Biochemist: The target is a DUF1830 domain-containing protein from Cyanobacteriota: MTSILCYYSNQSRLIQQIRLQTNPHSSLDRIVFPGEKFIFEALPEGLLEIYTYTATGLQLLQTIACEQLQVLQRYSAELET

The starting antibody Fv, numbered sequentially along each chain, is: VH: QITLKESGPTLVKPTQTLTLTCSFSGFSLSTGYYGVGWIRQPPGKALEWLALIYHNDNTQHTTSLKTRLTISKDTSKNQVVLTMTNMDPVDTATYYCARKIVRGRDSGNGFDIWGQGTTVTVSS VL: ELVLTQPPSVSAAPGQKVTISCSGSSSNIGLFNVSWYQQLPGTAPKLLIYDNNKRPSGIPDRFSGSKSGTSATLGITGLQTGDEADYYCGTLDEDRAANVFGGGTELTVL

A model of the two together, with the target as the first chain:
């Protein structure tokens, strides 16, 4: 399968941790502060995990199929320049 | 045709462990397109989400019941299993399994296909 | 208590329009897409609206959804007696790290 270019933005007021297994030898594991934006490559069927800190600690909030985060072809070209 | 069906005991005693199985057909958890979750509804009351599992065994649980809930899957059998420990009469409810849409641009928290539900009574 | 607040009941005559509100906060509706469910008496819930305003295949366009700020609204036009049901909104809540549902609204068609 061909990787796609993805875009994620933490639109909340909480610190998030995002995780994704990209392949057997590589993974994404990153803290994303409020308002921070992040561009990455992934397979469309990959699941990006969004964790937040709650009163009871770090909790999984959401899982997003990377296909949903794909940068449109037009926007992808602009980002590369 | 997409279907989900809940199975398990209809009566449990307080303190016992409830095990419910969701058997589904017409889709697979072998891809990242879907998740399967459990939602319950006490008689005459609102829906309450309990847990959710995806193809990669990533799981979510409602915080208030997290220590009592376990969710797992068997992709080869198209089954998802919910286990809930230390049952109490307040846990009397109809339990539904439902499919979550994960694929698609800007997909929300929608549960698009639901089982018919199974009613569990917790009584001594 | 309830994270998402809905009116307990609404009613209208056949052929009329009704709206059902779902009030949340900046930790849920303000951040995440909203879904709506219809539960006919004695049956399982059925998805009516997802991603705030989209209809699954088979749902007629007289059902509509919208979201503004921290509130969402389900609209039903051309009311039929078969629309008598409970209606629930649902979304994610960041503070609870959970899927949440509203308390439900009982629609009566008089």
């Amino acid at each position: 399968m061909t990787s796609i270019l993805c875009y994620y933005s933490n639109q909340s007021r909480l610190i998030q941790q995002i995780r994704l297994q990209t392949n057997p030898h590589s993974s994404l594991d990153r803290i994303v502060f409020p308002g921070e934006k992040f561009i990455f490559e992934a397979l469309p069927e990959g699941l990006l995990e969004i964790y937040t800190y709650t009163a009871t600690g770090l909790q999984l909030l959401q899982t997003i199929a990377c296909e949903q985060l794909q940068v449109l072809q037009r926007y992808s070209a602009e980002l590369e320049t | 045709q997409i279907t989900l069906k809940e199975s398990g005991p209809t009566l449990v005693k307080p303190t016992q462990t409830l095990t419910l199985t969701c058997s589904f057909s017409g889709f697979s958890l072998s891809t990242g397109y879907y998740g399967v979750g459990w939602i319950r509804q006490p008689p005459g009351k609102a829906l309450e989400w309990l847990a959710l599992i995806y193809h990669n065994d990533n799981t979510q649980h409602t915080t208030s019941l997290k220590t009592r809930l376990t969710i797992s899957k068997d992709t080869s059998k198209n089954q998802v299993v919910l286990t809930m420990t230390n049952m109490d009469p307040v846990d009397t409810a109809t339990y539904y399994c439902a499919r979550k849409i994960v694929r698609g641009r800007d997909s929300g928290n929608g549960f698009d296909i639901w089982g018919q539900g199974t009613t569990v009574t917790v009584s001594s | 208590e309830l994270v998402l607040t809905q009116p307990p009941s609404v009613s209208a005559a056949p052929g009329q329009k009704v709206t059902i509100s779902c009030s949340g906060s900046s930790s849920n509706i303000g951040l995440f897409n909203v879904s709506w469910y219809q539960q006919l008496p004695g049956t399982a819930p059925k998805l009516l609206i997802y991603d705030n305003n989209k209809r699954p295949s088979g749902i007629p366009d007289r059902f509509s959804g919208s979201k503004s700020g921290t509130s969402a609204t389900l609209g039903i036009t051309g009311l039929q007696t078969g629309d008598e049901a409970d209606y629930y909104c649902g979304t994610l809540d960041e503070d609870r790290a959970a899927n949440v549902f509203g308390g439900g609204t009982e629609l009566t068609v008089l």

Structural biologist: All structures and substitution effects here are inferred from computational predictions, not measured.

Biochemist: What happens with heavy-chain Gln60Tyr, Gly104Asp and Arg105Ser?

Structural biologist: The predicted effect is strongly negative. In the parent, heavy-chain Gln60 rests against target Leu60 and hydrogen-bonds to the Leu61 backbone, while heavy-chain Gly104 and Arg105 make little or no contact. Tyrosine may disrupt that bond, but this design cannot be placed reliably on the target, so the cause is uncertain.

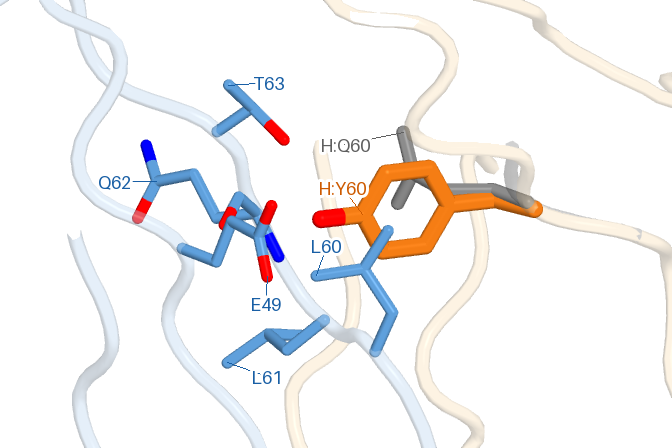
Heavy-chain Gln60Tyr overlaid on the parent's pose, with the old side chain gray, the new one orange, and target residues, including Leu60 and Leu61, blue. Throughout, dashed lines are the polar contacts of just the one model drawn; the text goes by what most predictions agree on, which may be fewer bonds.

Biochemist: What about heavy-chain Tyr33Trp, Val102Ile and Arg103Gly?

Structural biologist: Together they are predicted to boost binding, and this design becomes the parent. Trp33 lies against target Ala65 and Glu67, where tyrosine has no consistent contact. In CDR-H3, Ile102 trades a backbone hydrogen bond to target Gln68 for packing along Thr63, Ile64 and Ala65. Gly103 gives up a salt bridge to target Glu67 but bonds backbone to backbone with Ala65.

The backbones of heavy-chain Gly104 and Arg105 also gain bonds to target Gln62, and that arginine reaches target Tyr8. Glycine's flexibility may let the loop settle along the target strand, though no substitution can be credited alone.

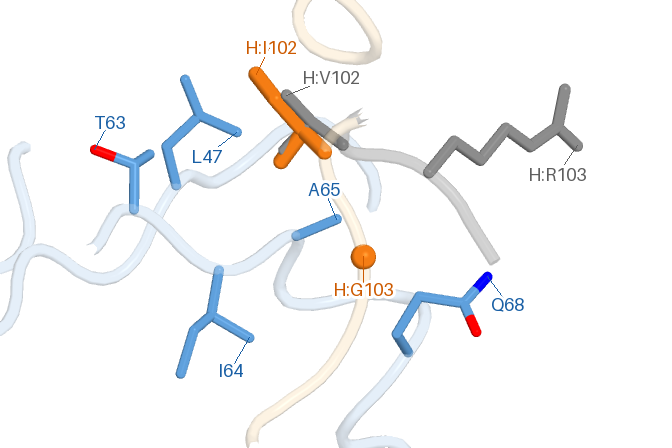
Heavy-chain Arg103Gly and Val102Ile near target Thr63, Ile64 and Ala65, with the old binder overlaid on the new pose.

Biochemist: How does heavy-chain His55Val fare?

Structural biologist: Its predicted effect is positive, so it is kept. Histidine in this CDR-H2 position sits against target Leu47, whereas valine only grazes it. A small nonpolar side chain may suit that leucine, but the contacts do not explain the gain.

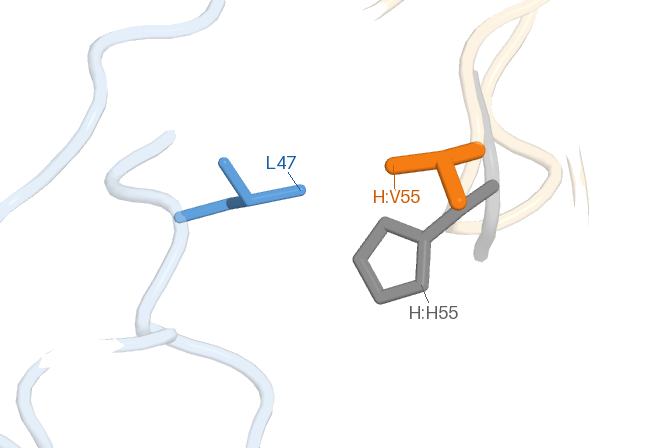
Heavy-chain His55Val beside target Leu47.

Biochemist: And heavy-chain Trp33Tyr with Arg105Pro?

Structural biologist: That pair is predicted to diminish binding sharply. In the parent, Trp33 covers target Glu45, Leu47 and Ala65. Heavy-chain Arg105 lies against target Tyr8, Gln11 and Ile64, hydrogen-bonding to Gln11 and, through its backbone, Gln62. Proline lacks both arginine's reach and a backbone NH, which could matter, but there is no dependable pose to separate the two substitutions.

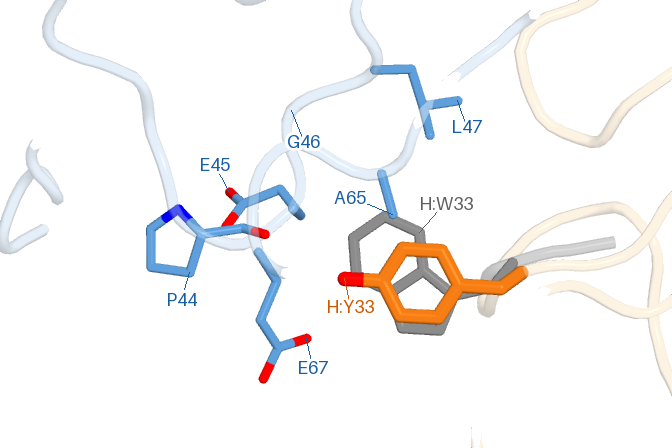
Heavy-chain Trp33Tyr overlaid on the parent's pose near target Glu45, Leu47 and Ala65.

Biochemist: What does light-chain Ala97Arg do?

Structural biologist: It has a large negative predicted effect. This CDR-L3 alanine lightly brushes target Thr52, Thr54, Gln59, Leu60 and Leu61. The arginine design finds no convincing placement, suggesting that a long, charged side chain is hard to fit among those neighbors.

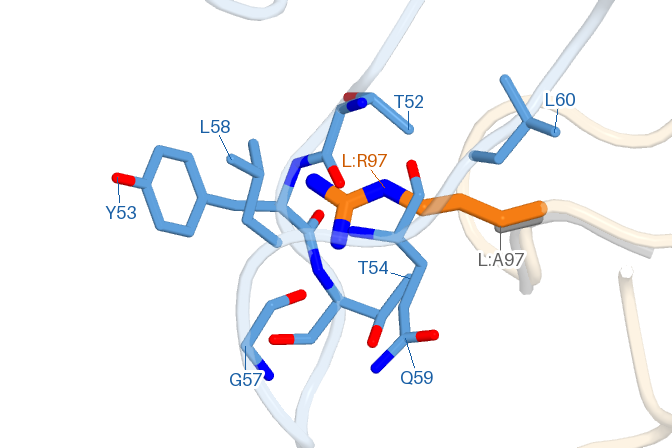
Light-chain Ala97Arg overlaid on the parent's pose near target Thr52, Thr54 and Gln59.

Biochemist: Suppose heavy-chain Gly104Trp comes with light-chain Leu31Gln and Glu94Thr?

Structural biologist: The predicted effect is strongly negative. Trp104 meets target Glu45, and glycine's backbone bond to target Gln62 disappears. Heavy-chain Ile102 and Gly103 also lose their hold on target Ala65, as though the bulky ring displaces the loop. Light-chain Gln31 keeps contact with target Ser12 and adds Gln11, while light-chain Thr94 loses the hydrogen bond to target Ser12 and the packing against Leu14. Either chain could contribute.

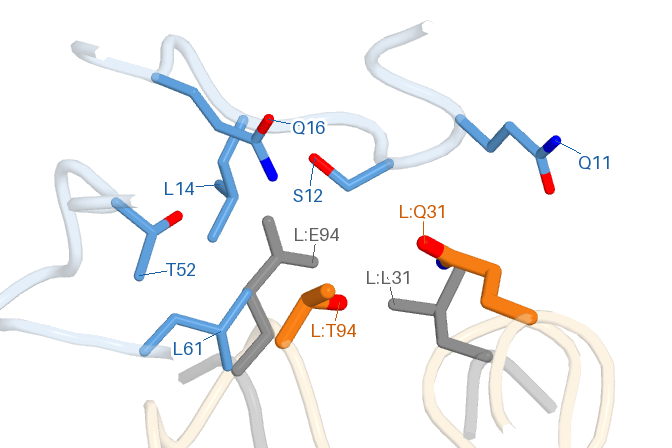
Light-chain Glu94Thr and Leu31Gln near target Gln11, Ser12, Leu14 and Leu61.

Biochemist: What comes of heavy-chain Asn56Gly and Asn58Tyr with light-chain Glu94Leu?

Structural biologist: They are predicted to diminish binding greatly. In the parent, both asparagines hydrogen-bond to target Glu49, heavy-chain Asn58 also bonds to target Tyr51, and light-chain Glu94 bonds to target Ser12. Glycine and leucine cannot offer side-chain hydrogen bonds, and tyrosine may crowd the site. Without a trustworthy pose, these remain possibilities.

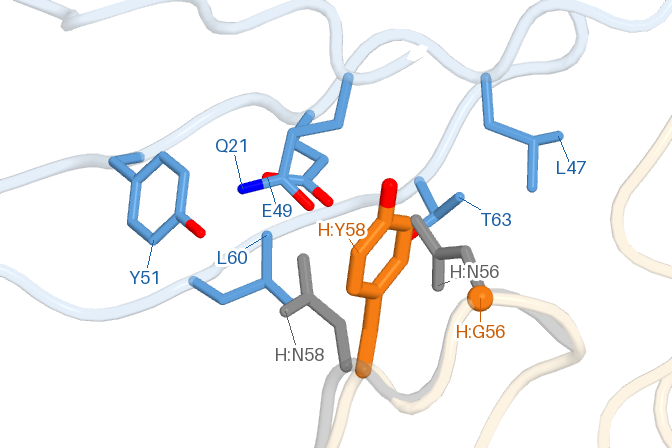
Heavy-chain Asn58Tyr and Asn56Gly overlaid on the parent's pose near target Leu47, Glu49 and Tyr51.

Biochemist: And heavy-chain Tyr54Thr, Asn58Val and Gly103Tyr?

Structural biologist: Again the predicted effect is strongly negative, with no reliable arrangement of the complex. Threonine removes a ring that rests on target Thr63, and valine cannot reproduce asparagine's bonds to target Glu49 and Tyr51. Tyrosine may also hinder the close backbone approach that heavy-chain Gly103 makes to target Ala65.

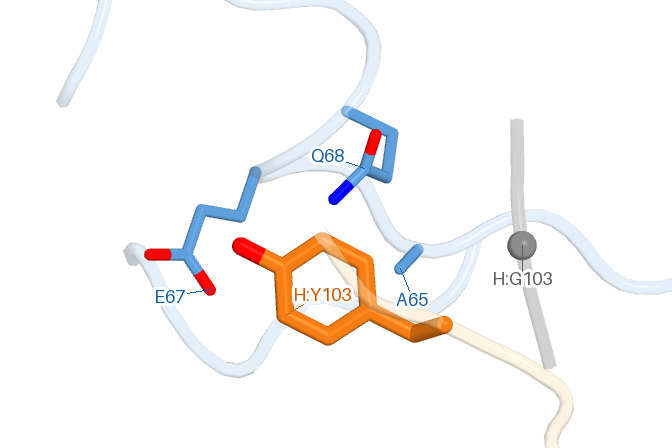
Heavy-chain Gly103Tyr overlaid on the parent's pose near target Ala65, Glu67 and Gln68.

Biochemist: How about heavy-chain Asn58Ala with light-chain Arg96Ser?

Structural biologist: This design is predicted to boost binding, and both substitutions carry forward. Ala58 gives up the hydrogen bonds to target Glu49 and Tyr51, merely skimming Glu49, Leu60 and Thr63. Light-chain position 96 has only marginal contact with target Thr54 before and after. Those bonds therefore seem dispensable, but the contacts reveal neither why the design improves nor which substitution is responsible.

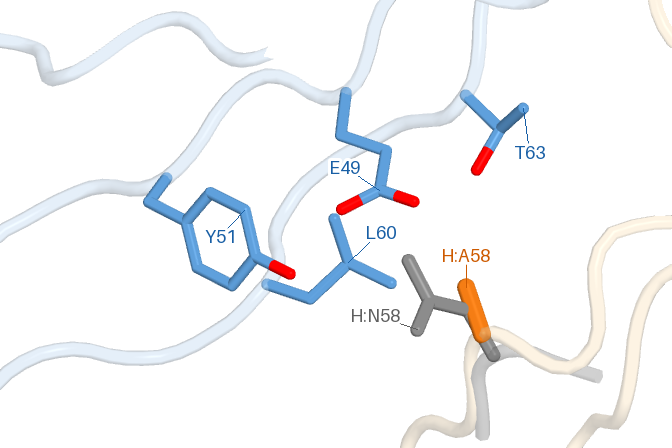
Heavy-chain Asn58Ala near target Glu49, Tyr51, Leu60 and Thr63.

Biochemist: What follows from heavy-chain Trp33Tyr, Ile102Gln and Gly104Pro?

Structural biologist: The predicted effect is negative. Tyr33 retains target Glu45, Ala65 and Glu67 but loses Pro44 and Leu47. Gln102 only grazes target Thr63, where isoleucine fits against Leu47, Thr63, Ile64 and Ala65. Pro104 loses the backbone bond to target Gln62, and heavy-chain Gly103 and Arg105 shed contacts too. A polar residue on a largely nonpolar patch, together with a stiffer backbone, plausibly unseats CDR-H3.

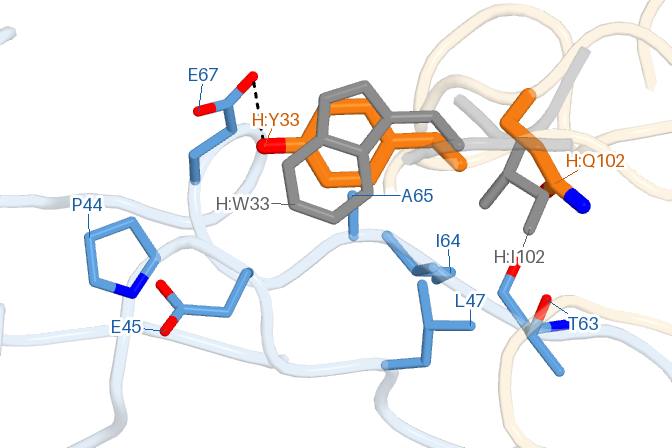
Heavy-chain Trp33Tyr and Ile102Gln near target Leu47, Thr63, Ala65 and Glu67.

Biochemist: What about heavy-chain Gly103Asp and Arg105Leu?

Structural biologist: They are predicted to diminish binding severely. Asp103 loses the backbone pairing with target Ala65. Leu105 still meets target Tyr8, Ile64 and Gln62 and adds Leu69, but loses Gln11. Heavy-chain Gly104 and Ser107 also stop bonding to target Gln62, so nonpolar packing apparently cannot make up for the loop's missing hydrogen bonds.

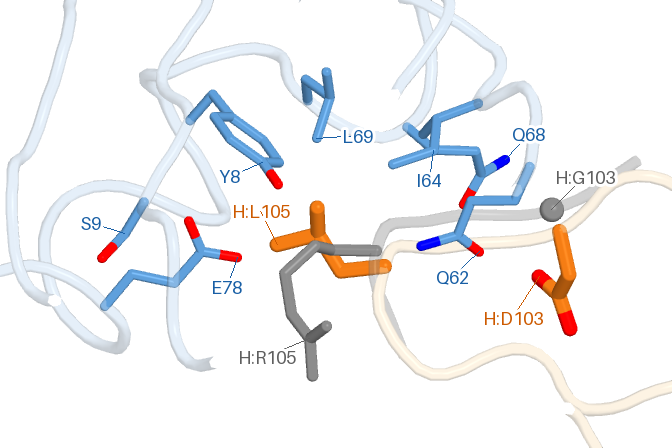
Heavy-chain Arg105Leu and Gly103Asp near target Tyr8, Gln62, Ile64 and Leu69.

Biochemist: And heavy-chain Gln60Leu alone?

Structural biologist: Its predicted effect is negative. Leucine lies against target Leu60 and Leu61, but cannot hydrogen-bond to their backbone as glutamine does. Despite its leucines, this strand seems to favor a partner with an amide. Farther away, heavy-chain Gly104 and Ser107 lose their bonds to target Gln62, and a new salt bridge from light-chain Asp95 to target Arg13 does not rescue the design.

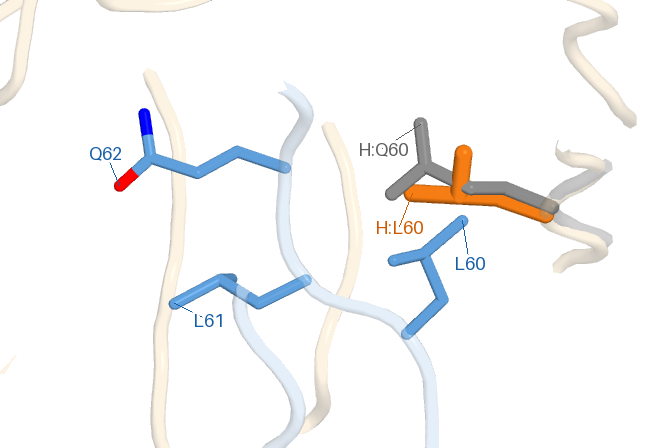
Heavy-chain Gln60Leu beside target Leu60, Leu61 and Gln62.

Biochemist: How do light-chain Leu31Gly, Leu92Ile and Asp95Pro fare?

Structural biologist: The combination is predicted to diminish binding. Gly31 loses CDR-L1's contact with target Ser12, Ile92 keeps target Gln62 and adds Leu61, and position 95 stays peripheral. Some contacts appear elsewhere, including a hydrogen bond from light-chain Glu94 to target Gln16. However, heavy-chain Gly104 and Ser107 again release target Gln62, suggesting that light-chain changes can disturb CDR-H3.

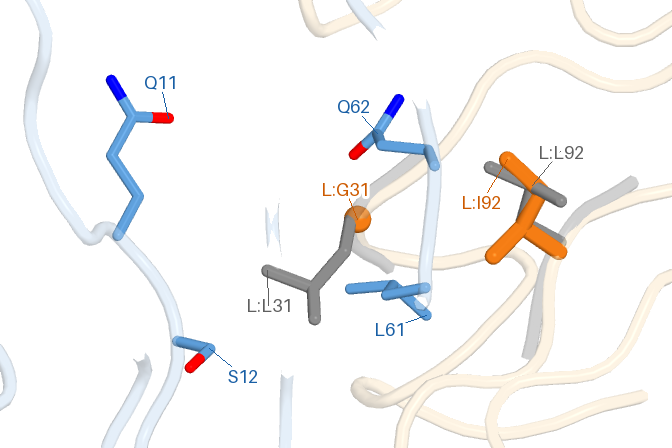
Light-chain Leu92Ile and Leu31Gly near target Ser12, Leu61 and Gln62.

Biochemist: What of heavy-chain Gly103Arg and Gly104Ser with light-chain Leu31Ile?

Structural biologist: The predicted effect is negative, and large. Arg103 contacts target Gln68 instead of pairing with Ala65, and Ser104 loses the bond to target Gln62. Heavy-chain Arg105 loses contacts with target Tyr8, Gln11 and Gln62. Since light-chain Ile31 still meets target Ser12, replacing the glycines is the likelier cause, though that is not isolated.

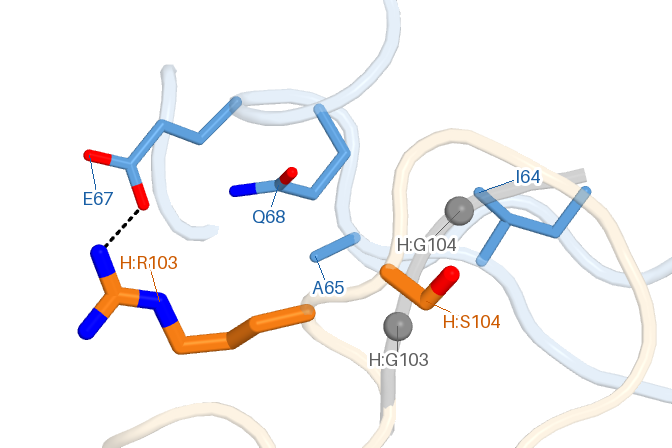
Heavy-chain Gly103Arg and Gly104Ser near target Ile64, Ala65 and Gln68.

Biochemist: And heavy-chain Trp33Tyr with light-chain Asp95Glu and Ser96Glu?

Structural biologist: The predicted effect is roughly neutral, so the parent stays. Tyr33 covers less than tryptophan, but keeps target Leu47 and Ala65 and hydrogen-bonds to Glu67 and the Pro44 backbone. Light-chain Glu95, longer than aspartate, forms a salt bridge with target Arg13, while light-chain Glu96, like serine, just brushes target Thr54. New polar contacts may offset the lost packing.

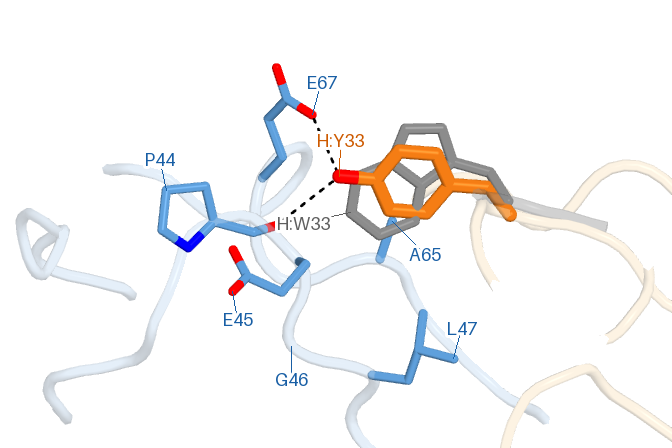
Heavy-chain Trp33Tyr near target Pro44, Leu47, Ala65 and Glu67.

Biochemist: Which design is best overall?

Structural biologist: The one carrying heavy-chain Tyr33Trp, His55Val, Asn58Ala, Val102Ile and Arg103Gly with light-chain Arg96Ser. These are predicted to boost binding greatly over the start, with a confidently modelled interface: VH: QITLKESGPTLVKPTQTLTLTCSFSGFSLSTGWYGVGWIRQPPGKALEWLALIYVNDATQHTTSLKTRLTISKDTSKNQVVLTMTNMDPVDTATYYCARKIIGGRDSGNGFDIWGQGTTVTVSS VL: ELVLTQPPSVSAAPGQKVTISCSGSSSNIGLFNVSWYQQLPGTAPKLLIYDNNKRPSGIPDRFSGSKSGTSATLGITGLQTGDEADYYCGTLDEDSAANVFGGGTELTVL

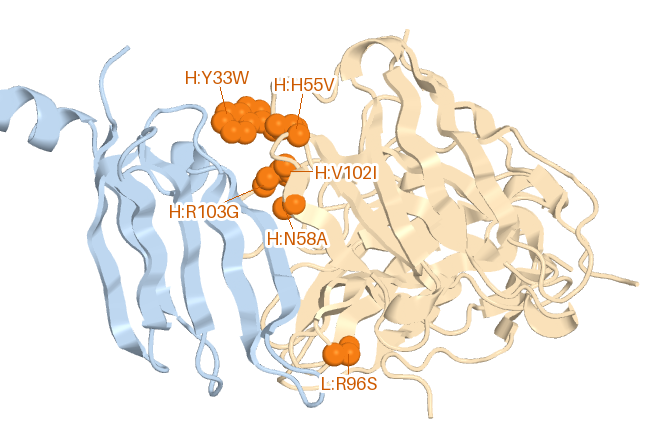
The whole final complex, with the target pale blue, the binder pale orange and side chains that differ from the start as orange spheres.

Biochemist: So what does this target want from a binder?

Structural biologist: The predictions favor a CDR-H3 that hugs the target strand from Gln62 to Ala65. On the heavy chain, that means nonpolar Ile102, glycines at 103 and 104 making backbone hydrogen bonds alongside Ser107, and a long, polar Arg105 reaching target Tyr8 and Gln11.

Around that loop, they favor an aromatic at heavy-chain 33, small residues at 55 and 58, and Gln60's amide against the target backbone. The best design also retains heavy-chain Tyr54 on target Thr63 and heavy-chain Asn56 bonded to target Glu49, with light-chain Leu31 and Glu94 at target Ser12 and light-chain Leu92 at target Gln62.

They disfavor arginine at light-chain 97, leucine at heavy-chain 60, and combinations that replace either of those CDR-H3 glycines or put proline at heavy-chain 104 or 105. Only the preferences at heavy-chain 55 and 60 and light-chain 97 rest on single substitutions, so the others are less certain.